# Side-chain edits in a minibinder directed at arsenate reductase

A loop phenylalanine, next in sequence to an arginine, marks the site on arsenate reductase considered here. The site also includes two more phenylalanines, a leucine and a proline, along with glutamines and acidic residues. All structures and effects described below are computed, and none rests on a binding measurement.

Target sequence: MSNITIYHNPACGTSRNTLEMIRNSGSEPTIIHYLETPPSHDELVKLIADMGLTVREVLRKNVEPYEQLELDDDRFSDEQLIGFMLQFPILINRPIVVTPMGTRLCRPSEVVLDILPESQRGAFSKEDGERVVDDHGKKIKPSRE

Starting minibinder, 79 residues: SLKELILAIAELAVQIIKSAGNYTQKDKIDIMKFKAKNIKEVSKYGEKITLEQFKEIFDRNFKILKESLEENKKRREAQ

Co-folded model of the target and the binder:
């Protein structure tokens, strides 16, 4: 059984690329569609703490609830922002991946490679064709070419 | 504290509307804007807010919410 969980949005390319890199390491993660089945309050608090991020770093901008509630206002406390995220799960940035090695907000998607317990089984390219992992399972550095 | 009570009352209003069912996404946004406005306006007074100041803030914002929900309903019925 996989000990990996992904908080996944299938409409998001970053989330899809992250999921496929998990699979490319030989693991099938537990997939949580957080827009339909959001985390509980305590689960979300723990996820944010484990990522080592502030609440605002996990808060997704450029979505309707962010604009309408004017969440850029610094008078909102962390607990109040978490409350809004629980009411409007679209405000939770994605994907969040939990493994035995840590918890990360995988933006960009290749951040997931830092917390996968197993190596990539082969080369990996994102859906847009960007090469990320070579045939030896190593992350590809940007070419000077 | 009175600040915590204000926030609890706003959350209760949200829960009552959700339990009634049949609200739209626009209604949900307007309800949460009501909550957000109360948070921001109460924060200006800090711990010194009086019951009369709270009542004025809440009543004004609740009137705006009621009008928004009624307008949303009229738009749905006109379609």
């Amino acid at each position: 059984m996989s000990n990996i969980t992904i908080y996944h949005n299938p409409a998001c390319g970053t989330s899809r690329n992250t999921l496929e890199m998990i699979r490319n390491s030989g693991s099938e993660p537990t997939i949580i569609h957080y827009l339909e089945t959001p985390p509980s309050h305590d689960e979300l608090v723990k996820l944010i703490a484990d990522m080592g991020l502030t609440v605002r770093e996990v808060l997704r901008k450029n979505v309707e609830p962010y604009e309408q509630l004017e969440l850029d206002d610094d008078r909102f406390s962390d607990e109040q922002l978490i409350g809004f995220m629980l009411q409007f799960p679209i405000l939770i940035n994605r994907p969040i991946v939990v493994t035995p090695m840590g918890t990360r907000l995988c933006r960009p998607s290749e951040v997931v490679l830092d917390i996968l317990p197993e190596s990539q089984r082969g080369a990996f390219s994102k859906e847009d064709g960007e090469r990320v992992v070579d045939d030896h399972g190593k992350k590809i550095k940007p070419s000077r070419e | 504290s009175l600040k915590e009570l204000i926030l609890a009352i706003a959350e209760l209003a949200v829960q009552i509307i959700k339990s009634a069912g049949n609200y739209t996404q626009k209604d949900k946004i307007d309800i949460m804007k009501f909550k957000a406005k109360n948070i921001k306006e109460v924060s200006k007074y800090g711990e010194k807010i009086t019951l009369e100041q709270f009542k004025e803030i809440f009543d004004r914002n609740f009137k705006i919410l009621k009008e928004s929900l009624e307008e949303n309903k009229k738009r749905r019925e006109a379609q």

The binder faces the site with its second helix. Each step edits the binder and compares the result with the reference, the best design up to that point.

## 1. p.Ile39Leu

Binder Ile39, in helix 2, rests against target Phe76 and Gln80. The leucine variant is predicted to bind worse and is set aside. It has no reliably modelled pose, but because the two residues are isomers, side-chain shape probably matters here.

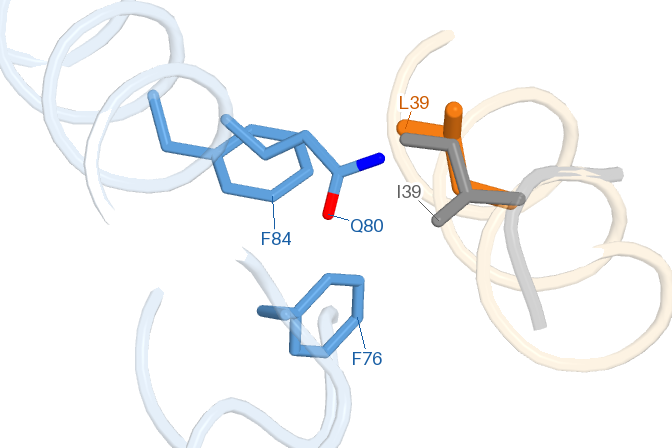
The p.Ile39Leu edit, with the old side chain gray, the new one orange, and target Phe76, Gln80 and Phe84 blue. Only one of the repeated predictions is pictured each time, with dashes for its possible hydrogen bonds; the text follows the consensus of the predictions, so the two can differ.

## 2. p.Ile29Val

Earlier in helix 2, binder Ile29 touches target Pro65, Gln68 and Phe88. Valine is inferior by the score, so isoleucine stays. The new contacts are uncertain, though a side chain one carbon smaller may cover this largely nonpolar patch less well.

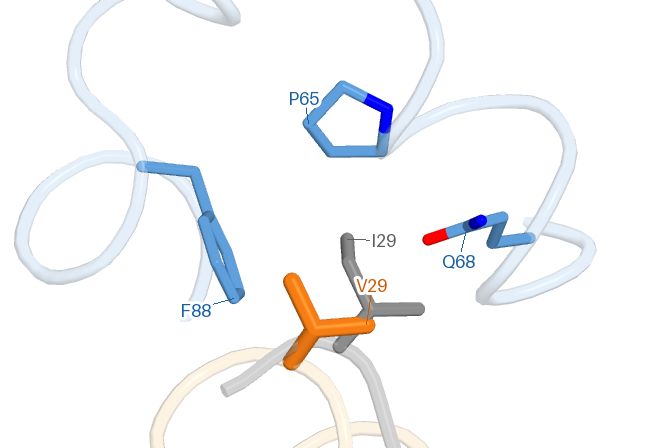
The p.Ile29Val edit beside target Pro65, Gln68 and Phe88.

## 3. p.Ile29Glu

Glutamate replaces the same isoleucine, facing target Pro65, Gln68 and Phe88. The variant is predicted to bind more weakly and is dropped. No dependable pose emerges; a plausible cost is stripping water from a carboxylate beside nonpolar rings.

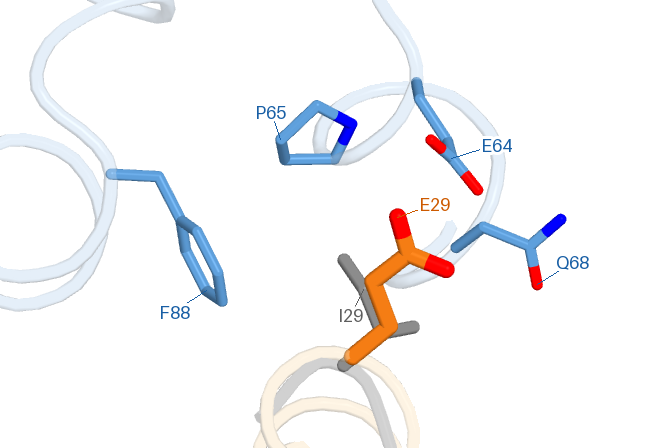
The p.Ile29Glu variant laid onto the reference pose, with target Glu64, Pro65, Gln68 and Phe88.

## 4. p.Ile29Leu

This step puts leucine where binder Ile29 meets target Pro65, Gln68 and Phe88. The design is predicted to bind better and becomes the reference. Leu29 keeps Gln68 and Phe88 and trades Pro65 for target Leu69. Moving the branch one carbon outward may improve the fit while preserving nonpolar character.

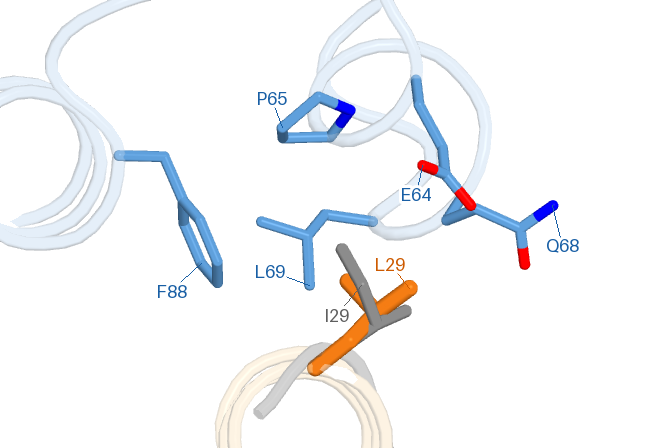
The p.Ile29Leu edit among target Glu64, Pro65, Gln68, Leu69 and Phe88.

## 5. p.Ile6Asn

Binder Ile6, in helix 1, only grazes target Gln80. With asparagine the design is inferior by the score, and the edit is discarded. The marginal contact persists, so the interface offers no explanation. Asparagine's low helix propensity may unsettle the binder itself.

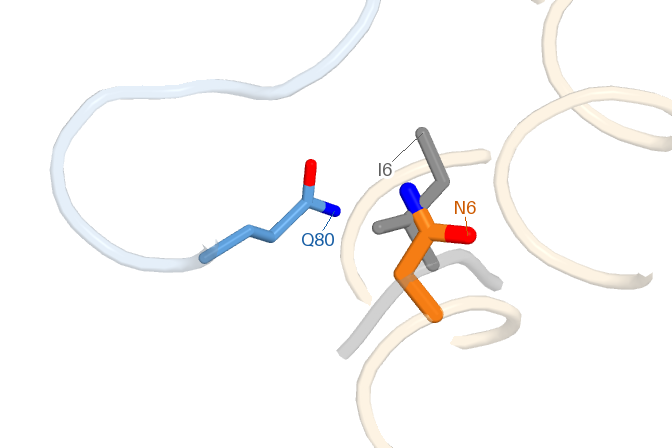
The p.Ile6Asn edit near target Gln80.

## 6. p.Leu7Phe + p.Ile39His + p.Lys40Arg

Binder Leu7, in helix 1, has no lasting target contact, while Ile39 touches target Phe76 and Gln80. Binder Lys40 forms a salt bridge with target Glu70, lies against Asp73, Arg75 and Phe76, and has a backbone hydrogen bond to Arg75. The combination is predicted to bind far worse and is not kept. Its pose is unresolved and no single edit can be blamed, although polar histidine may suit the Phe76 surface poorly.

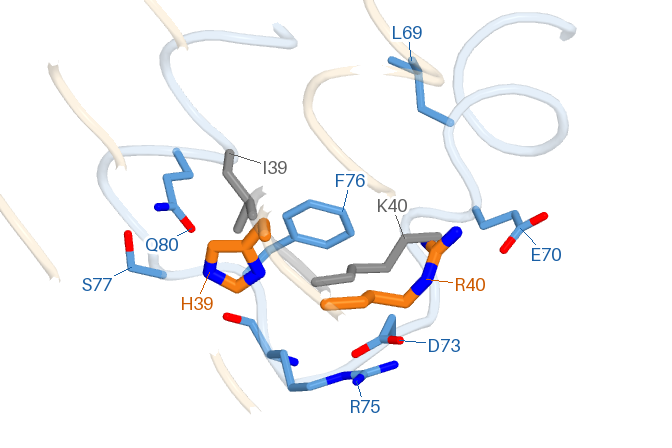
The p.Ile39His + p.Lys40Arg edits laid onto the reference pose, with target residues including Glu70, Phe76 and Gln80.

## 7. p.Lys40Arg

Here the only edit is to binder Lys40, which pairs with target Glu70 and lies along Asp73, Arg75 and Phe76. Arginine is superior by the score and is carried forward. It retains the salt bridge, packs against Glu70, Asp73 and Phe76, and hydrogen-bonds to the backbone of target Leu69, giving up Arg75. Binder Ala36 also gains contact with Leu69. The broad guanidinium group probably helps by engaging a carboxylate and a backbone carbonyl together. The loss in step 6 thus appears to involve one or both of the other edits.

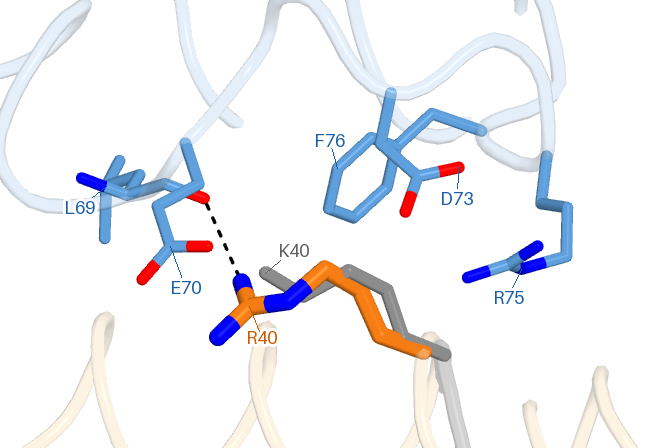
The p.Lys40Arg edit with target Leu69, Glu70, Asp73, Arg75 and Phe76.

## 8. p.Lys35Arg

Binder Lys35, in helix 2, leans on target Phe84. The arginine variant is predicted to bind more weakly, and lysine remains. Arg35 still touches Phe84, binder Met32 gains target Leu69, and binder Lys44 is no longer near the like charge of target Arg75. These changes do not explain the loss, though this arginine finds no polar partner on the target.

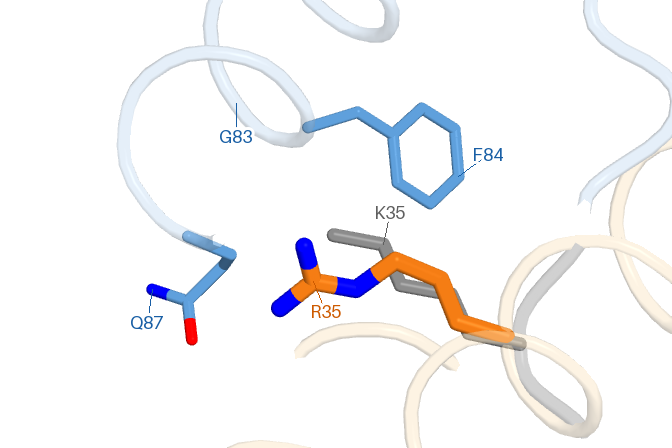
The p.Lys35Arg edit beside target Gly83, Phe84 and Gln87.

## 9. p.Lys33Ser

In helix 2, binder Lys33 hydrogen-bonds to target Gln68 and lies against both Gln68 and Leu69. Serine is far inferior by the score and is rejected. The variant cannot be placed reliably, but serine is probably too short to supply either lysine's aliphatic packing or its distant hydrogen bond.

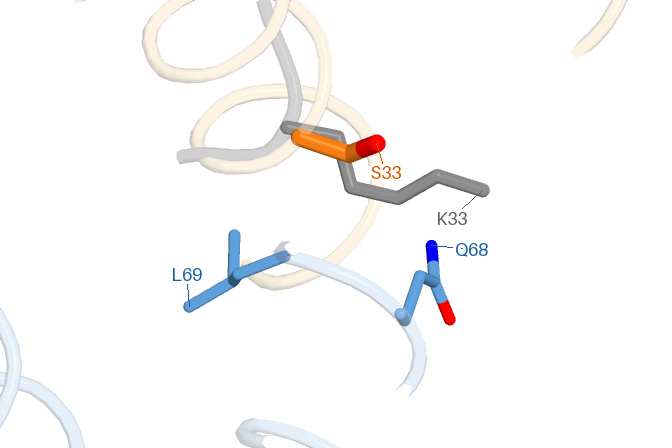
The p.Lys33Ser edit facing target Gln68 and Leu69.

## 10. p.Leu29Asp

In the current reference, binder Leu29 touches target Gln68 and Phe88. With aspartate the design is predicted to bind far more weakly, so leucine stays. Its placement is uncertain, but the result echoes glutamate and suggests that this patch disfavors negative charge.

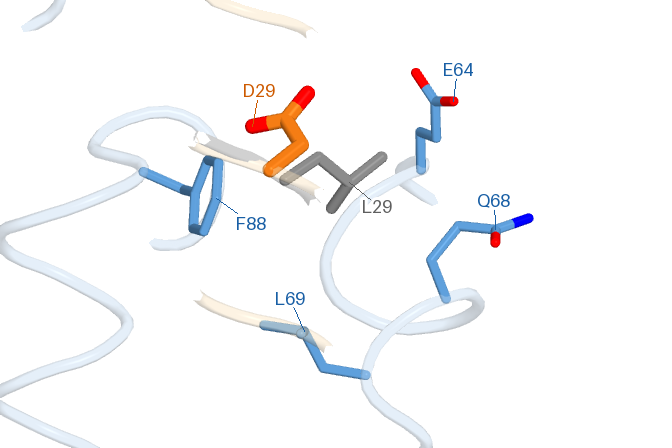
The p.Leu29Asp variant laid onto the reference pose, with target Glu64, Gln68, Leu69 and Phe88.

## 11. p.Ile39Met

Methionine replaces binder Ile39, the neighbor of target Phe76 and Gln80. This variant is predicted to bind far worse, leaving the reference unchanged. No trustworthy pose is available. Taken with leucine, the result suggests that the position prefers isoleucine's compact, beta-branched shape to hydrophobicity alone.

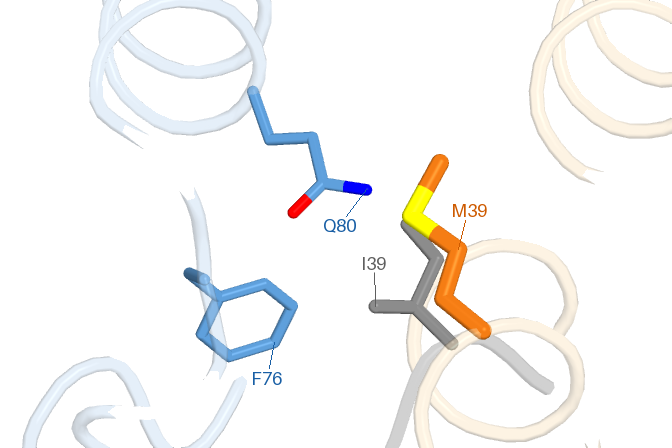
The p.Ile39Met edit next to target Phe76 and Gln80.

## 12. p.Arg40Val

Binder Arg40 bonds to target Glu70 and the Leu69 backbone, and rests on Asp73 and Phe76. Valine is inferior by the score and is not adopted. It keeps only the Asp73 and Phe76 contacts, and binder Ala36 loses Leu69. The missing salt bridge and hydrogen bond are the likely cost.

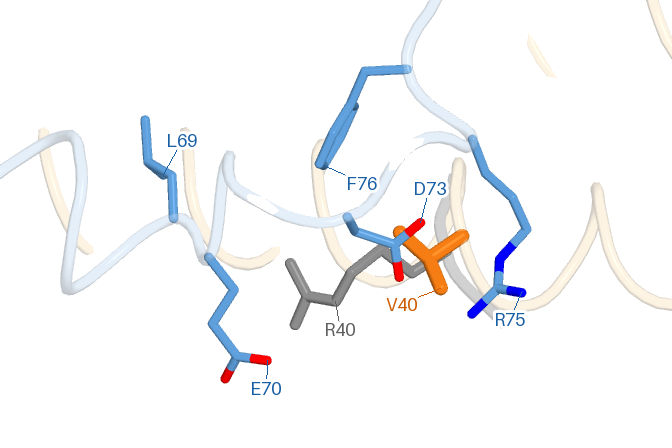
The p.Arg40Val edit with target Leu69, Glu70, Asp73, Arg75 and Phe76.

## 13. p.Leu29Phe

An aromatic ring takes the place of binder Leu29, which contacts target Gln68 and Phe88. The design is predicted to bind worse, and the reference stands. Phe29 keeps both contacts and adds target Glu64, Pro65 and Leu69, so a wider footprint does not ensure a gain. The rigid ring may fit less comfortably than an aliphatic chain.

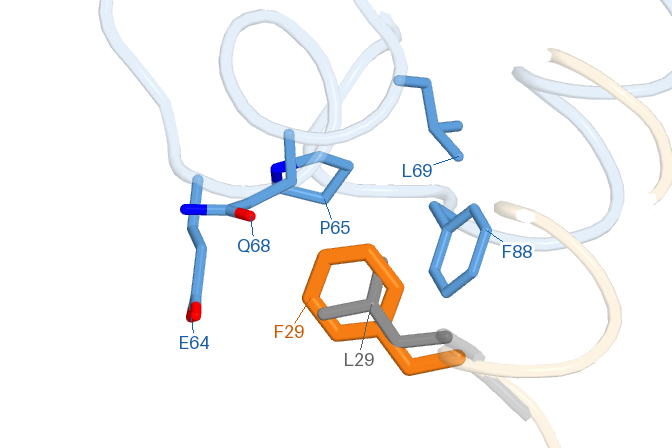
The p.Leu29Phe edit among target Glu64, Pro65, Gln68, Leu69 and Phe88.

## 14. p.Ala10Ile + p.Lys18Leu + p.Leu29Met

Binder Ala10 and Lys18, in helix 1, make no consistent target contact, while Leu29 touches target Gln68 and Phe88. The triple variant is predicted to bind more tightly, and all three edits enter the reference. Met29 spans target Pro65, Gln68, Leu69 and Phe88, Leu18 brushes target Gln87, and Ile10 stays off the interface. Binder Lys28 loses its hydrogen bond to the Gln87 backbone. Flexible methionine may conform well to the patch, but the edits' contributions cannot be separated.

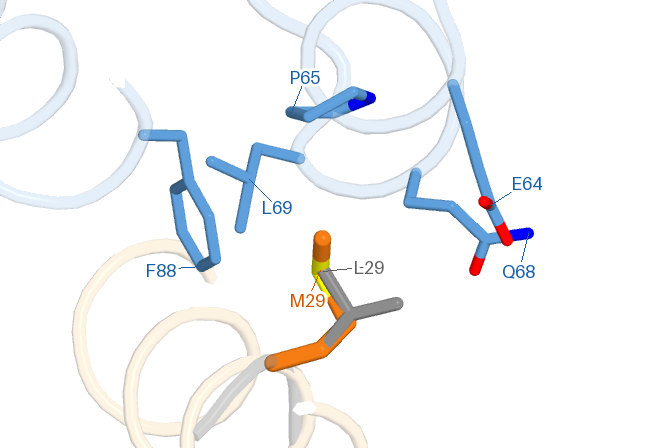
The p.Leu29Met edit with target Glu64, Pro65, Gln68, Leu69 and Phe88.

## 15. p.Tyr45Ile

Binder Tyr45, in helix 2, has no persistent contact with the target. Isoleucine is superior by the score and is retained. It makes no such contact either, so the interface does not account for the gain; an effect on the binder's own packing is possible.

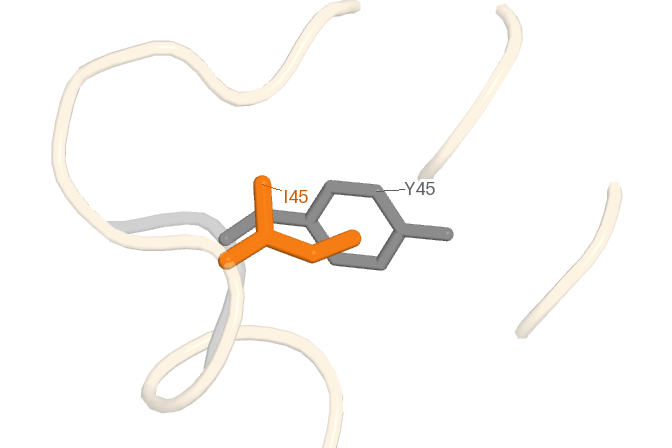
The p.Tyr45Ile edit, with no target residue near enough to draw.

## 16. p.Ala36Leu

Binder Ala36, in helix 2, now sits against target Phe76 and Phe84. The leucine variant is predicted to bind far more weakly, and alanine is kept. Although the pose is undetermined, leucine probably crowds a space where a methyl group lets the helix approach both rings.

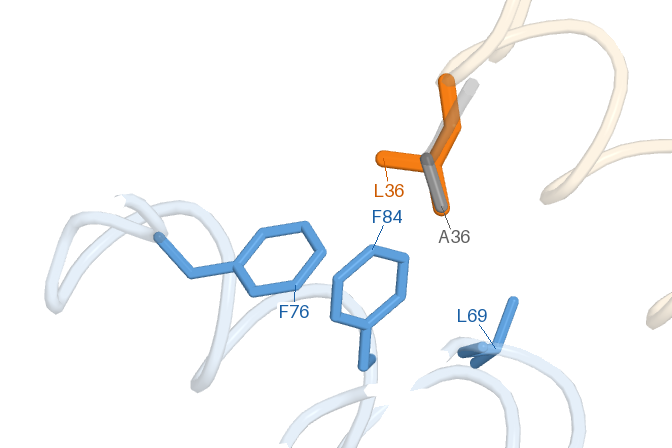
The p.Ala36Leu edit facing target Leu69, Phe76 and Phe84.

## The final design and the target's preferences

The best design is that of step 15, which is predicted to bind far better than the start. It differs from the start by p.Ala10Ile + p.Lys18Leu + p.Ile29Met + p.Lys40Arg + p.Tyr45Ile.

Final sequence: SLKELILAIIELAVQIILSAGNYTQKDKMDIMKFKAKNIREVSKIGEKITLEQFKEIFDRNFKILKESLEENKKRREAQ

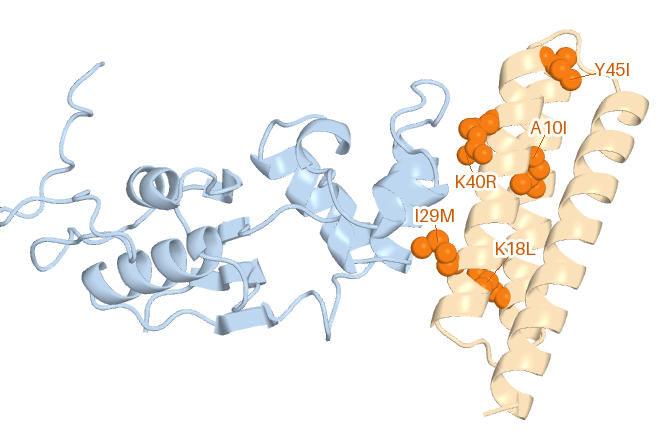
The final complex, with the target pale blue, the binder pale orange, and side chains that differ from the start as orange spheres.

The predictions favor a helix face closely fitted to target Phe76, Phe84 and Phe88. On the binder, this means leucine or possibly methionine at 29, a small alanine at 36 and isoleucine at 39. Binder Met32, which is never varied, covers target Leu69, Phe84, Gln87 and Phe88, and the likewise unvaried Ser43 touches target Arg75.

Long basic side chains are favored around this core: binder Lys33 to reach target Gln68, Lys35 along target Phe84, and Arg40 to engage target Glu70 and the Leu69 backbone.

The predictions disfavor acidic residues, valine or phenylalanine at 29, shortening at 33 or 40, arginine at 35, bulk at 36, and even leucine or methionine at 39. Positions with little or no target contact also count, with isoleucine favored over asparagine at 6 and over tyrosine at 45.